Designing a nanobody against a LuxR family regulator

This site on a LuxR family transcriptional regulator from Actinomadura posed a problem of mixed chemistry. Its helices and loops set hydrophobic side chains beside charged groups and exposed backbone, so a binder had to cover greasy surface while replacing the hydrogen bonds that polar groups lose on leaving water. All structures and binding effects here were computed, and would need experiments to confirm them.

Target sequence: MTMSPLDPADYKRMLLVLDDVRGAADMARFGDRLRTALAEHFGWTDATVRLQEVTGATDSREDGRLRSVVPLADGSGDRLLIIVPRPGTPRRRTVLELLGRQLAPLARDVARMPARPLLTPRETQVAELVAEGLGNQQIAVRLGITVSTVKKHVSRVLAKSDCDSRVRFVVLWRRLTDFSGD

Starting nanobody sequence: QVQLQESGGGLVQPGGSLRLSCAASGFTISNYKMGWFRQAPGKEREFVAASSPSGIVTNYADSVKGRFTISTDNAKNTVYLQMNSLNSGDTAVYYCAAKPVGFFYGLNSPGKTYWGQGTQVTVSS

Here is the predicted structure of the unmutated complex.
């Protein structure tokens, strides 16, 4: 049994990742914070973080990328799958393995929370009308509120969805609300 | 656990009306996009109508526009499909569908779509 020792910078980077994900309000924010933290602190800019439902189909394929599976241990069998760029060294494999162990209890705590929408009811209405292509004045008339109030809601919707533009938000919303893909 | 139970189907004469109901349990419909689909014998399942989580945006298949109305009652956690001016082309099994919105796991993946078991609508002279 051999495990490459980590250097102090590796441990510091791991702690920064854990701090970035701590206190996430739901699994969606947990996953987004984790992906961002991996990019920022480890340079893993193409890392994938997803919830993998337990199915009867095989979903493990070795494609040469490093994987970490974080079980939620909530009786569902669901898992948080972390796929990162191939690290090229045993040390980086050790980092992901140890990081996965530290992430497990945090992910489990978030997964036990009731699912909650990212948007408030009013923000949801505004987002839906933005996705329909309505401008702020049209939204204001439709909802019976001021244009100034619509602008504030649009700004909050963009911030909560991590979109830097209205157009990017519309594309994201339409993709995530499409009934297809089953 | 998410469950959808359709009701209100049956036999109706052409030109008649029916209201389908879909009672949801295990989730709050105001957090989901709700929809109706239908499948006639020998045909693929087709979209009929959808309502946004807030209920303020609705969409309809061209074949039912002006005749069908989707609506929601959050207090009863139920989505409805009011079908008017029915014709023989509306004969099908109607399915309720629910897709979570705002329950993103940070993975940029769409949520799973849930389906009911269906209710038969038959339009015959």

Numbering ran sequentially along each chain, without an antibody scheme. In the starting model, the binder's CDR2 loop hydrogen-bonded to target E128 through S52 and S54. Binder K33, F37, A97, K99 and T113 gathered around target F179, and the middle of CDR3 lay near target L118. Each variant was made from the best design so far, the incumbent, which at first was this nanobody.

The I56L, Y105I, G106L variant was built from the incumbent and was predicted to be neither stronger nor weaker. Binder L56 kept the contacts of isoleucine, I105 left target L51 for the patch around L119 and L176, and L106 reached target A28 and D32. However, the pose shifted and binder G102 lost its backbone hydrogen bond with target L118, so gains and losses may have cancelled. A tie left the incumbent in place.

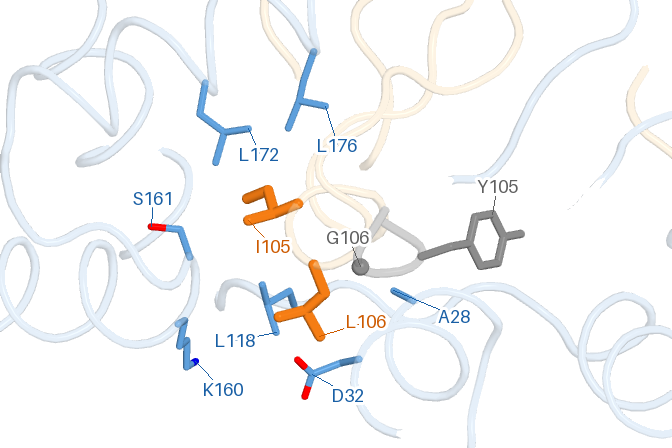
Y105I and G106L near target A28, D32, L118 and L176, with old side chains gray, new ones orange and target residues blue. These views use one predicted model apiece and draw its polar contacts as dashes; the text goes by what most predictions agree on, which may be fewer bonds.

As a variant of the incumbent, F103L, Y105D, N108R was computed to be an equally effective binder. Binder residue 103 moved from target A115, R116 and P117 to L118, L119, W173 and L176, a hydrophobic setting suited to leucine. Binder R108 formed a salt bridge with target D162. Perhaps offsetting this, binder D105 found no lasting partner and F104 lost its packing against target L118 and L176.

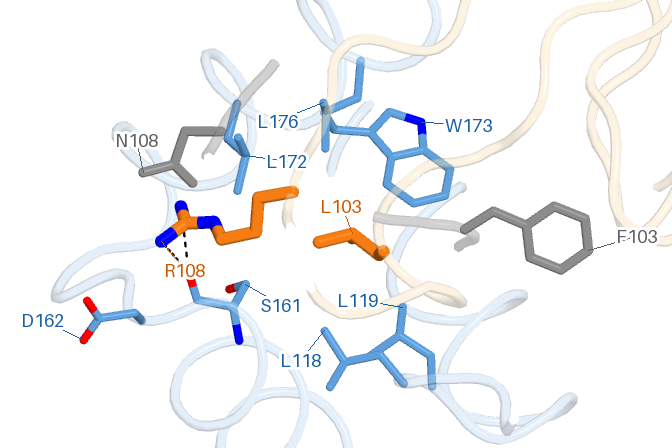
F103L and N108R with target L118, L119, D162 and W173.

S52R, S54P and L107D on the binder sent predicted binding sharply down. No reliable pose emerged, leaving only the old contacts to reason from. Both hydroxyls that had bonded to target E128 were gone, and proline has no backbone NH to donate. Aspartate also put a charge where leucine had rested against target V49, R50 and L51.

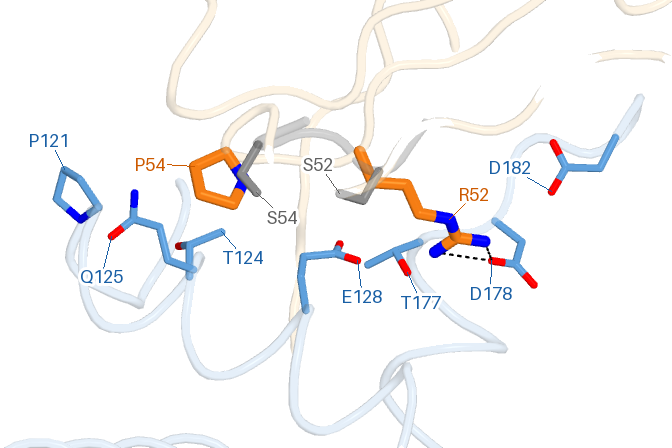
S52R and S54P with target T124, Q125 and E128.

Against the incumbent, S52N, A97G, F103T lost heavily on predicted binding. Binder N52 still touched target E128 but no longer hydrogen-bonded to it. Glycine removed the methyl group that had met target F179, and binder T103 only grazed target L118. Each change thinned a contact, so none could be blamed alone.

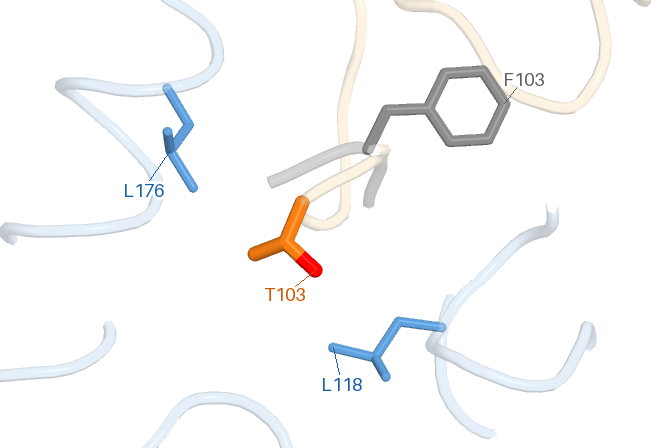
F103T with target L118 and L176.

The N31W, P53H, V101I variant was modelled as the weaker binder. Its W31 gained packing on target P114 and P117, and its H53 reached target T124. However, binder I101 lost target W173, and the backbone bond from binder G102 to target L118 disappeared. The larger side chains may have bought their contacts by displacing the loops.

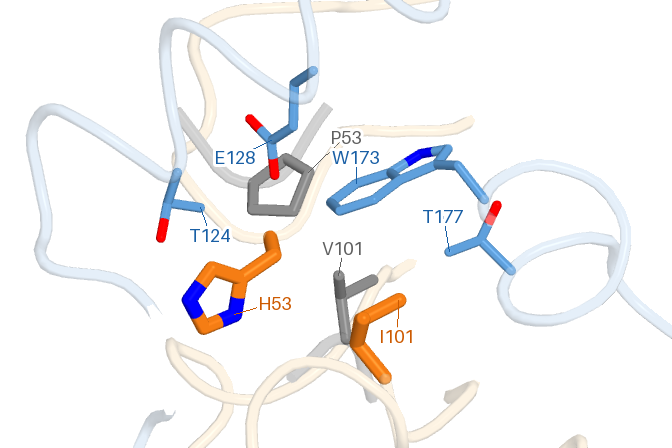
V101I and P53H with target T124, E128, W173 and T177.

As a variant of the incumbent, S52D, I56R, L107M was predicted to be a far weaker binder, and it could not be placed with confidence. Charge repulsion was a plausible cause: aspartate replaced a serine bonded to target E128, and arginine replaced an isoleucine whose backbone bonded to target R142. Methionine at least kept binder position 107 hydrophobic.

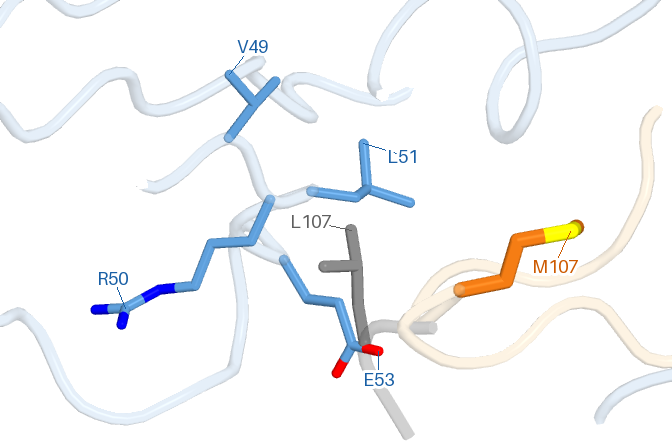
L107M with target V49, R50 and L51.

V57F, Y105R and S109W on the binder brought computed binding down. Binder F57 extended from target E132 to E128 and L129, while W109 took up the contact with target L51 that residue 105 gave up. The pose shifted and binder F103 lost target A115, but the contacts did not clearly explain the decline.

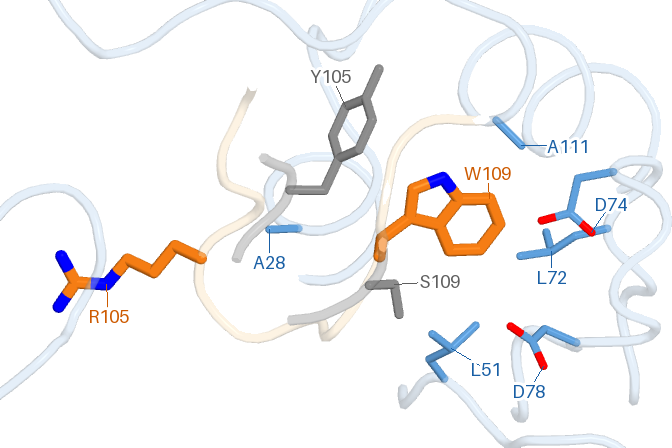
S109W and Y105R with target A28, L51 and D74.

Against the incumbent, S52R, I56Y, T113W was expected to lose by a wide margin, and no dependable structure was obtained. The original residues had sat against target E128, L129 and F179, respectively. Every replacement was larger, which suggested crowding at places that were already filled.

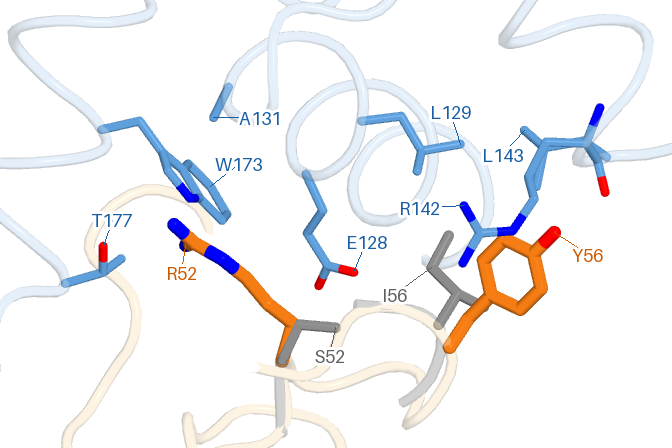
I56Y and S52R with target E128, L129 and R142.

The S54M, L107Y, T113M variant came out weaker than the incumbent in the prediction. Binder M54 packed more widely but gave up the side-chain hydrogen bond to target E128. Binder Y107 added target M27, A28 and G31, and M113 stayed on target F179, while the backbone bond to target L118 was lost. Extra packing apparently did not repay the missing hydrogen bonds.

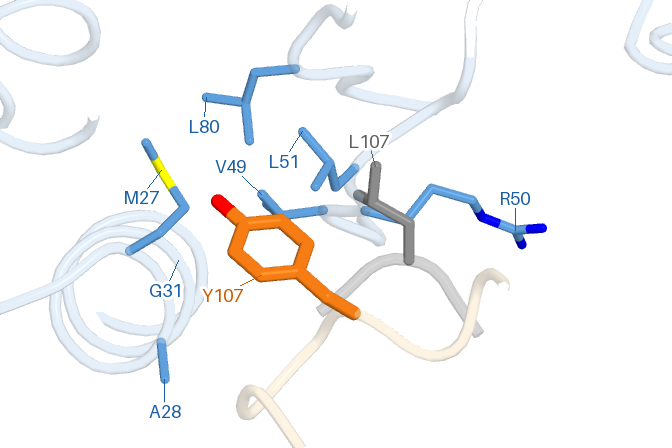
L107Y with target M27, A28, V49 and L51.

As a variant of the incumbent, F103Y, Y105L, N108F was predicted to bind about equally well. Binder Y103 and L105 made little or no contact, and F108 traded a backbone bond to target R175 for packing on target M27 and L51. That so much could change at no clear cost suggested that the original contacts of this stretch contributed little.

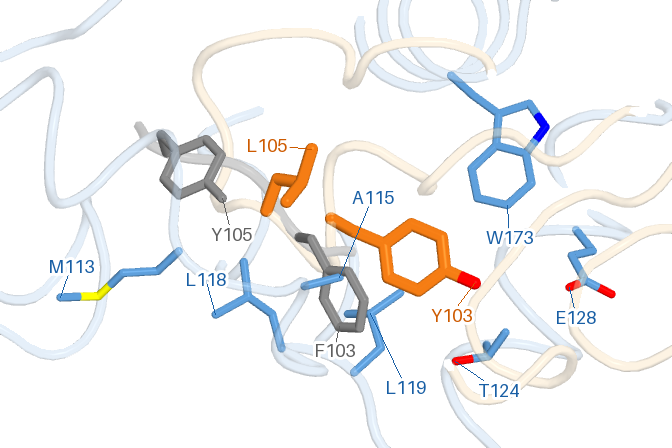
F103Y and Y105L with target A115, L118 and W173.

I56W, F103Y and N108A on the binder drove modelled binding far down. Tryptophan lay against target R142 and L143, giving up isoleucine's packing on target Q125 and L129 and its backbone bond to R142. Binder Y103 and A108 had no stable partners. Since F103Y and other changes at 108 had appeared in ties, I56W was the likeliest cause.

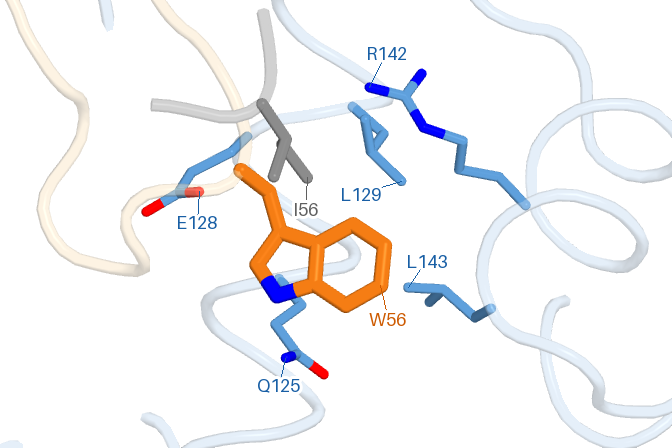
I56W with target Q125, L129, R142 and L143.

Against the incumbent, G102S, Y105T, N108L likely tied on predicted binding. Binder S102 lost the backbone bond with target L118, T105 left target L51, and F103 came away from target A115 through P117. Binder L108 found target A28 and D32 instead of R175. Again, this part of CDR3 seemed to have no strongly preferred arrangement.

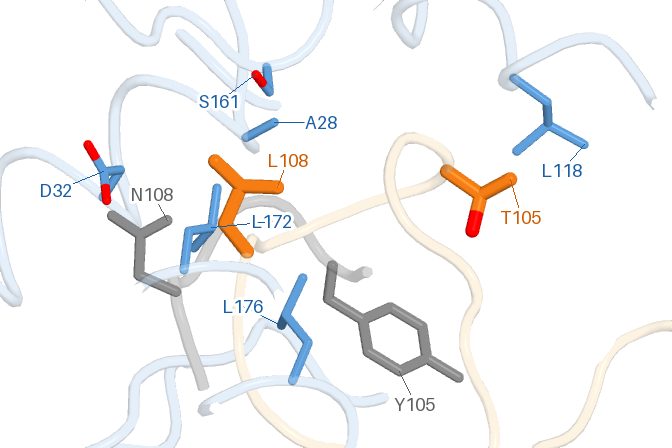
N108L and Y105T with target A28, D32 and L118.

The Y105V, N108E, T113Y variant was computed to be much the weaker binder. Its Y113 packed on target F179 and D182 and bonded to the F179 backbone, but V105 and E108 were largely disengaged, and the backbone bond to target L118 was lost. Bulk at 113 or the new negative charge may have hurt; the contacts did not settle which.

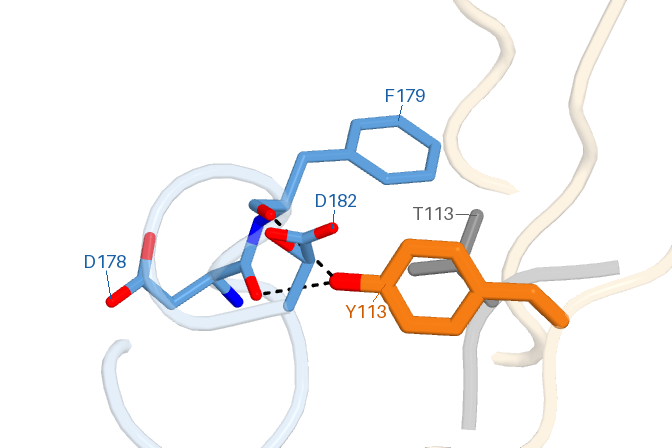
T113Y with target D178, F179 and D182.

As a variant of the incumbent, N31F, F103L, L107Q was predicted to be a stronger binder, and all three changes were carried forward. Binder F31 packed on target P117, which asparagine had only brushed; aromatic rings often stack well on proline. Binder L103 settled among target L118, L119, S161, F169 and W173, while Q107 let go of target V49 through L51. In the shifted pose, binder F104 replaced G102 as the backbone partner of target L118. F103L had earlier appeared in a tie, so any benefit from it probably depended on the accompanying changes.

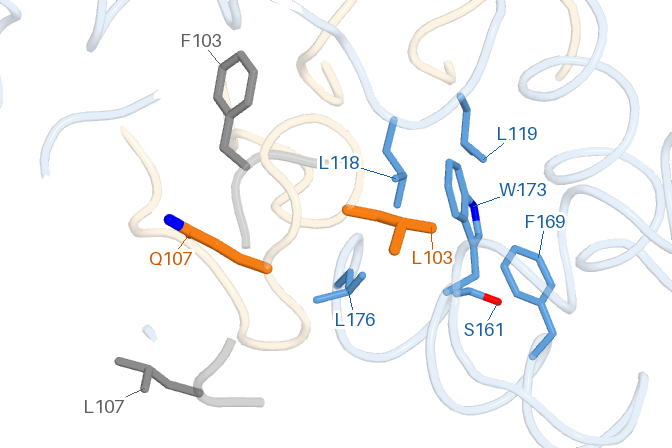
F103L and L107Q with target L119, F169, W173 and L176.

F27R, Q107N and Y114F on the binder moved predicted binding up from the new incumbent, and this variant took its place. Binder R27 gained packing on target R112, despite their like charges, whereas N107 still only skimmed target L176 and residue 114 stayed out of contact. Elsewhere, binder V101 exchanged target T177 for L176, and binder N108 bonded to the backbone of target S161. The changed residues' own contacts explained little, so the effect may have been indirect.

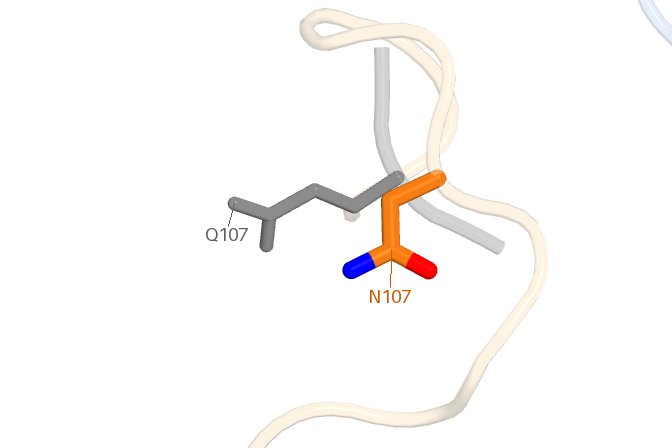
Q107N, with no target residue near enough to be drawn.

Against that incumbent, F31V, K99R, Y105R lost badly on computed binding. Binder V31 kept target P117 but no longer reached P114. Binder R99 added a hydrogen bond to the backbone of target L176, and R105 had no steady partner. Meanwhile binder P53, V101 and L103 lost target W173, L176 and F169, respectively, suggesting that looser hydrophobic packing outweighed the polar gains.

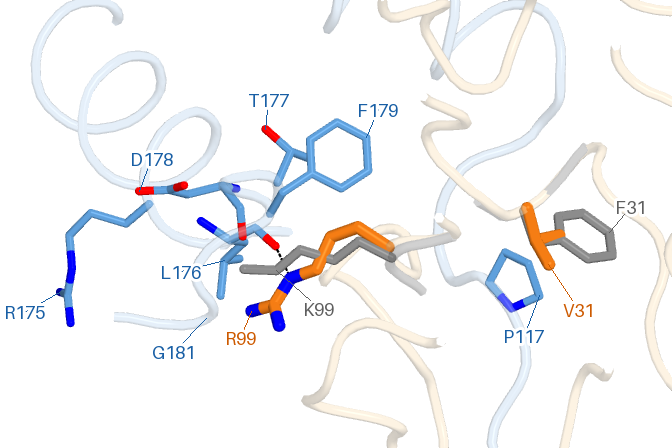
K99R and F31V with target P117, L176, D178 and F179.

The F31L, V57F, L103Y variant, built from the same incumbent, was predicted to be far weaker. Binder L31 lost target P114, and Y103 lost target L119, F169 and W173, perhaps because a long, hydroxyl-tipped ring could not fit where leucine had. Binder F57 gained target L129, but its neighbor I56 lost the backbone bond to target R142.

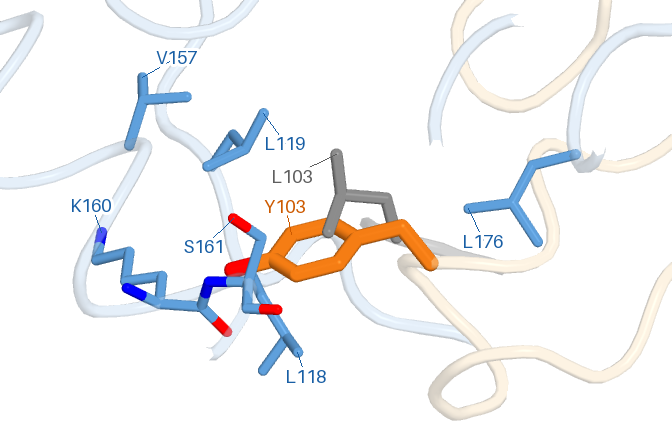
L103Y with target L118, L119, S161 and L176.

The best design overall therefore carried F27R, N31F, F103L, L107N and Y114F. It was predicted to bind far better than the start, with a confidently modelled interface.

Final sequence: QVQLQESGGGLVQPGGSLRLSCAASGRTISFYKMGWFRQAPGKEREFVAASSPSGIVTNYADSVKGRFTISTDNAKNTVYLQMNSLNSGDTAVYYCAAKPVGLFYGNNSPGKTFWGQGTQVTVSS

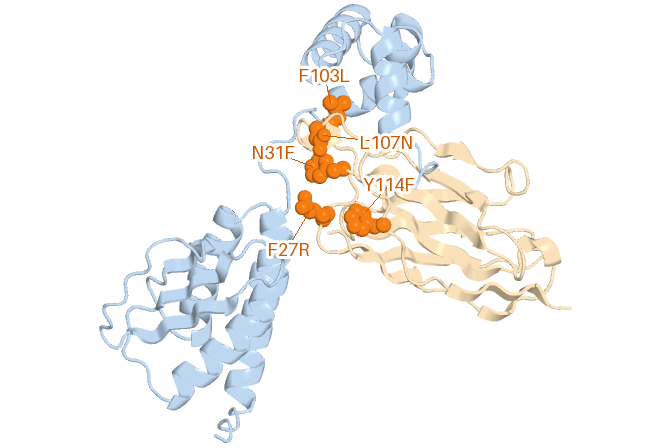
The final complex, with the target pale blue, the binder pale orange and side chains that differ from the start as orange spheres.

Taken together, the predictions favored small hydrogen-bond donors at binder 52 and 54 for target E128, and an aliphatic residue at 56 against target Q125 and L129. They favored keeping binder K33, F37, A97, K99 and T113 around target F179. The best arrangement put phenylalanine at 31 against target P114 and P117, leucine at 103 among target L119, F169 and W173, and the backbone of binder F104 against that of target L118, with binder N108 bonding to target S161 and R175.

Because changes always came in groups, these preferences remained inferences. The predictions went against every variant that replaced binder S52 or S54, enlarged V57 or T113, or put arginine or an aromatic ring at 56. They favored well-fitted hydrophobic side chains with the hydrogen bonds to target E128 intact over bulk that merely touched more surface.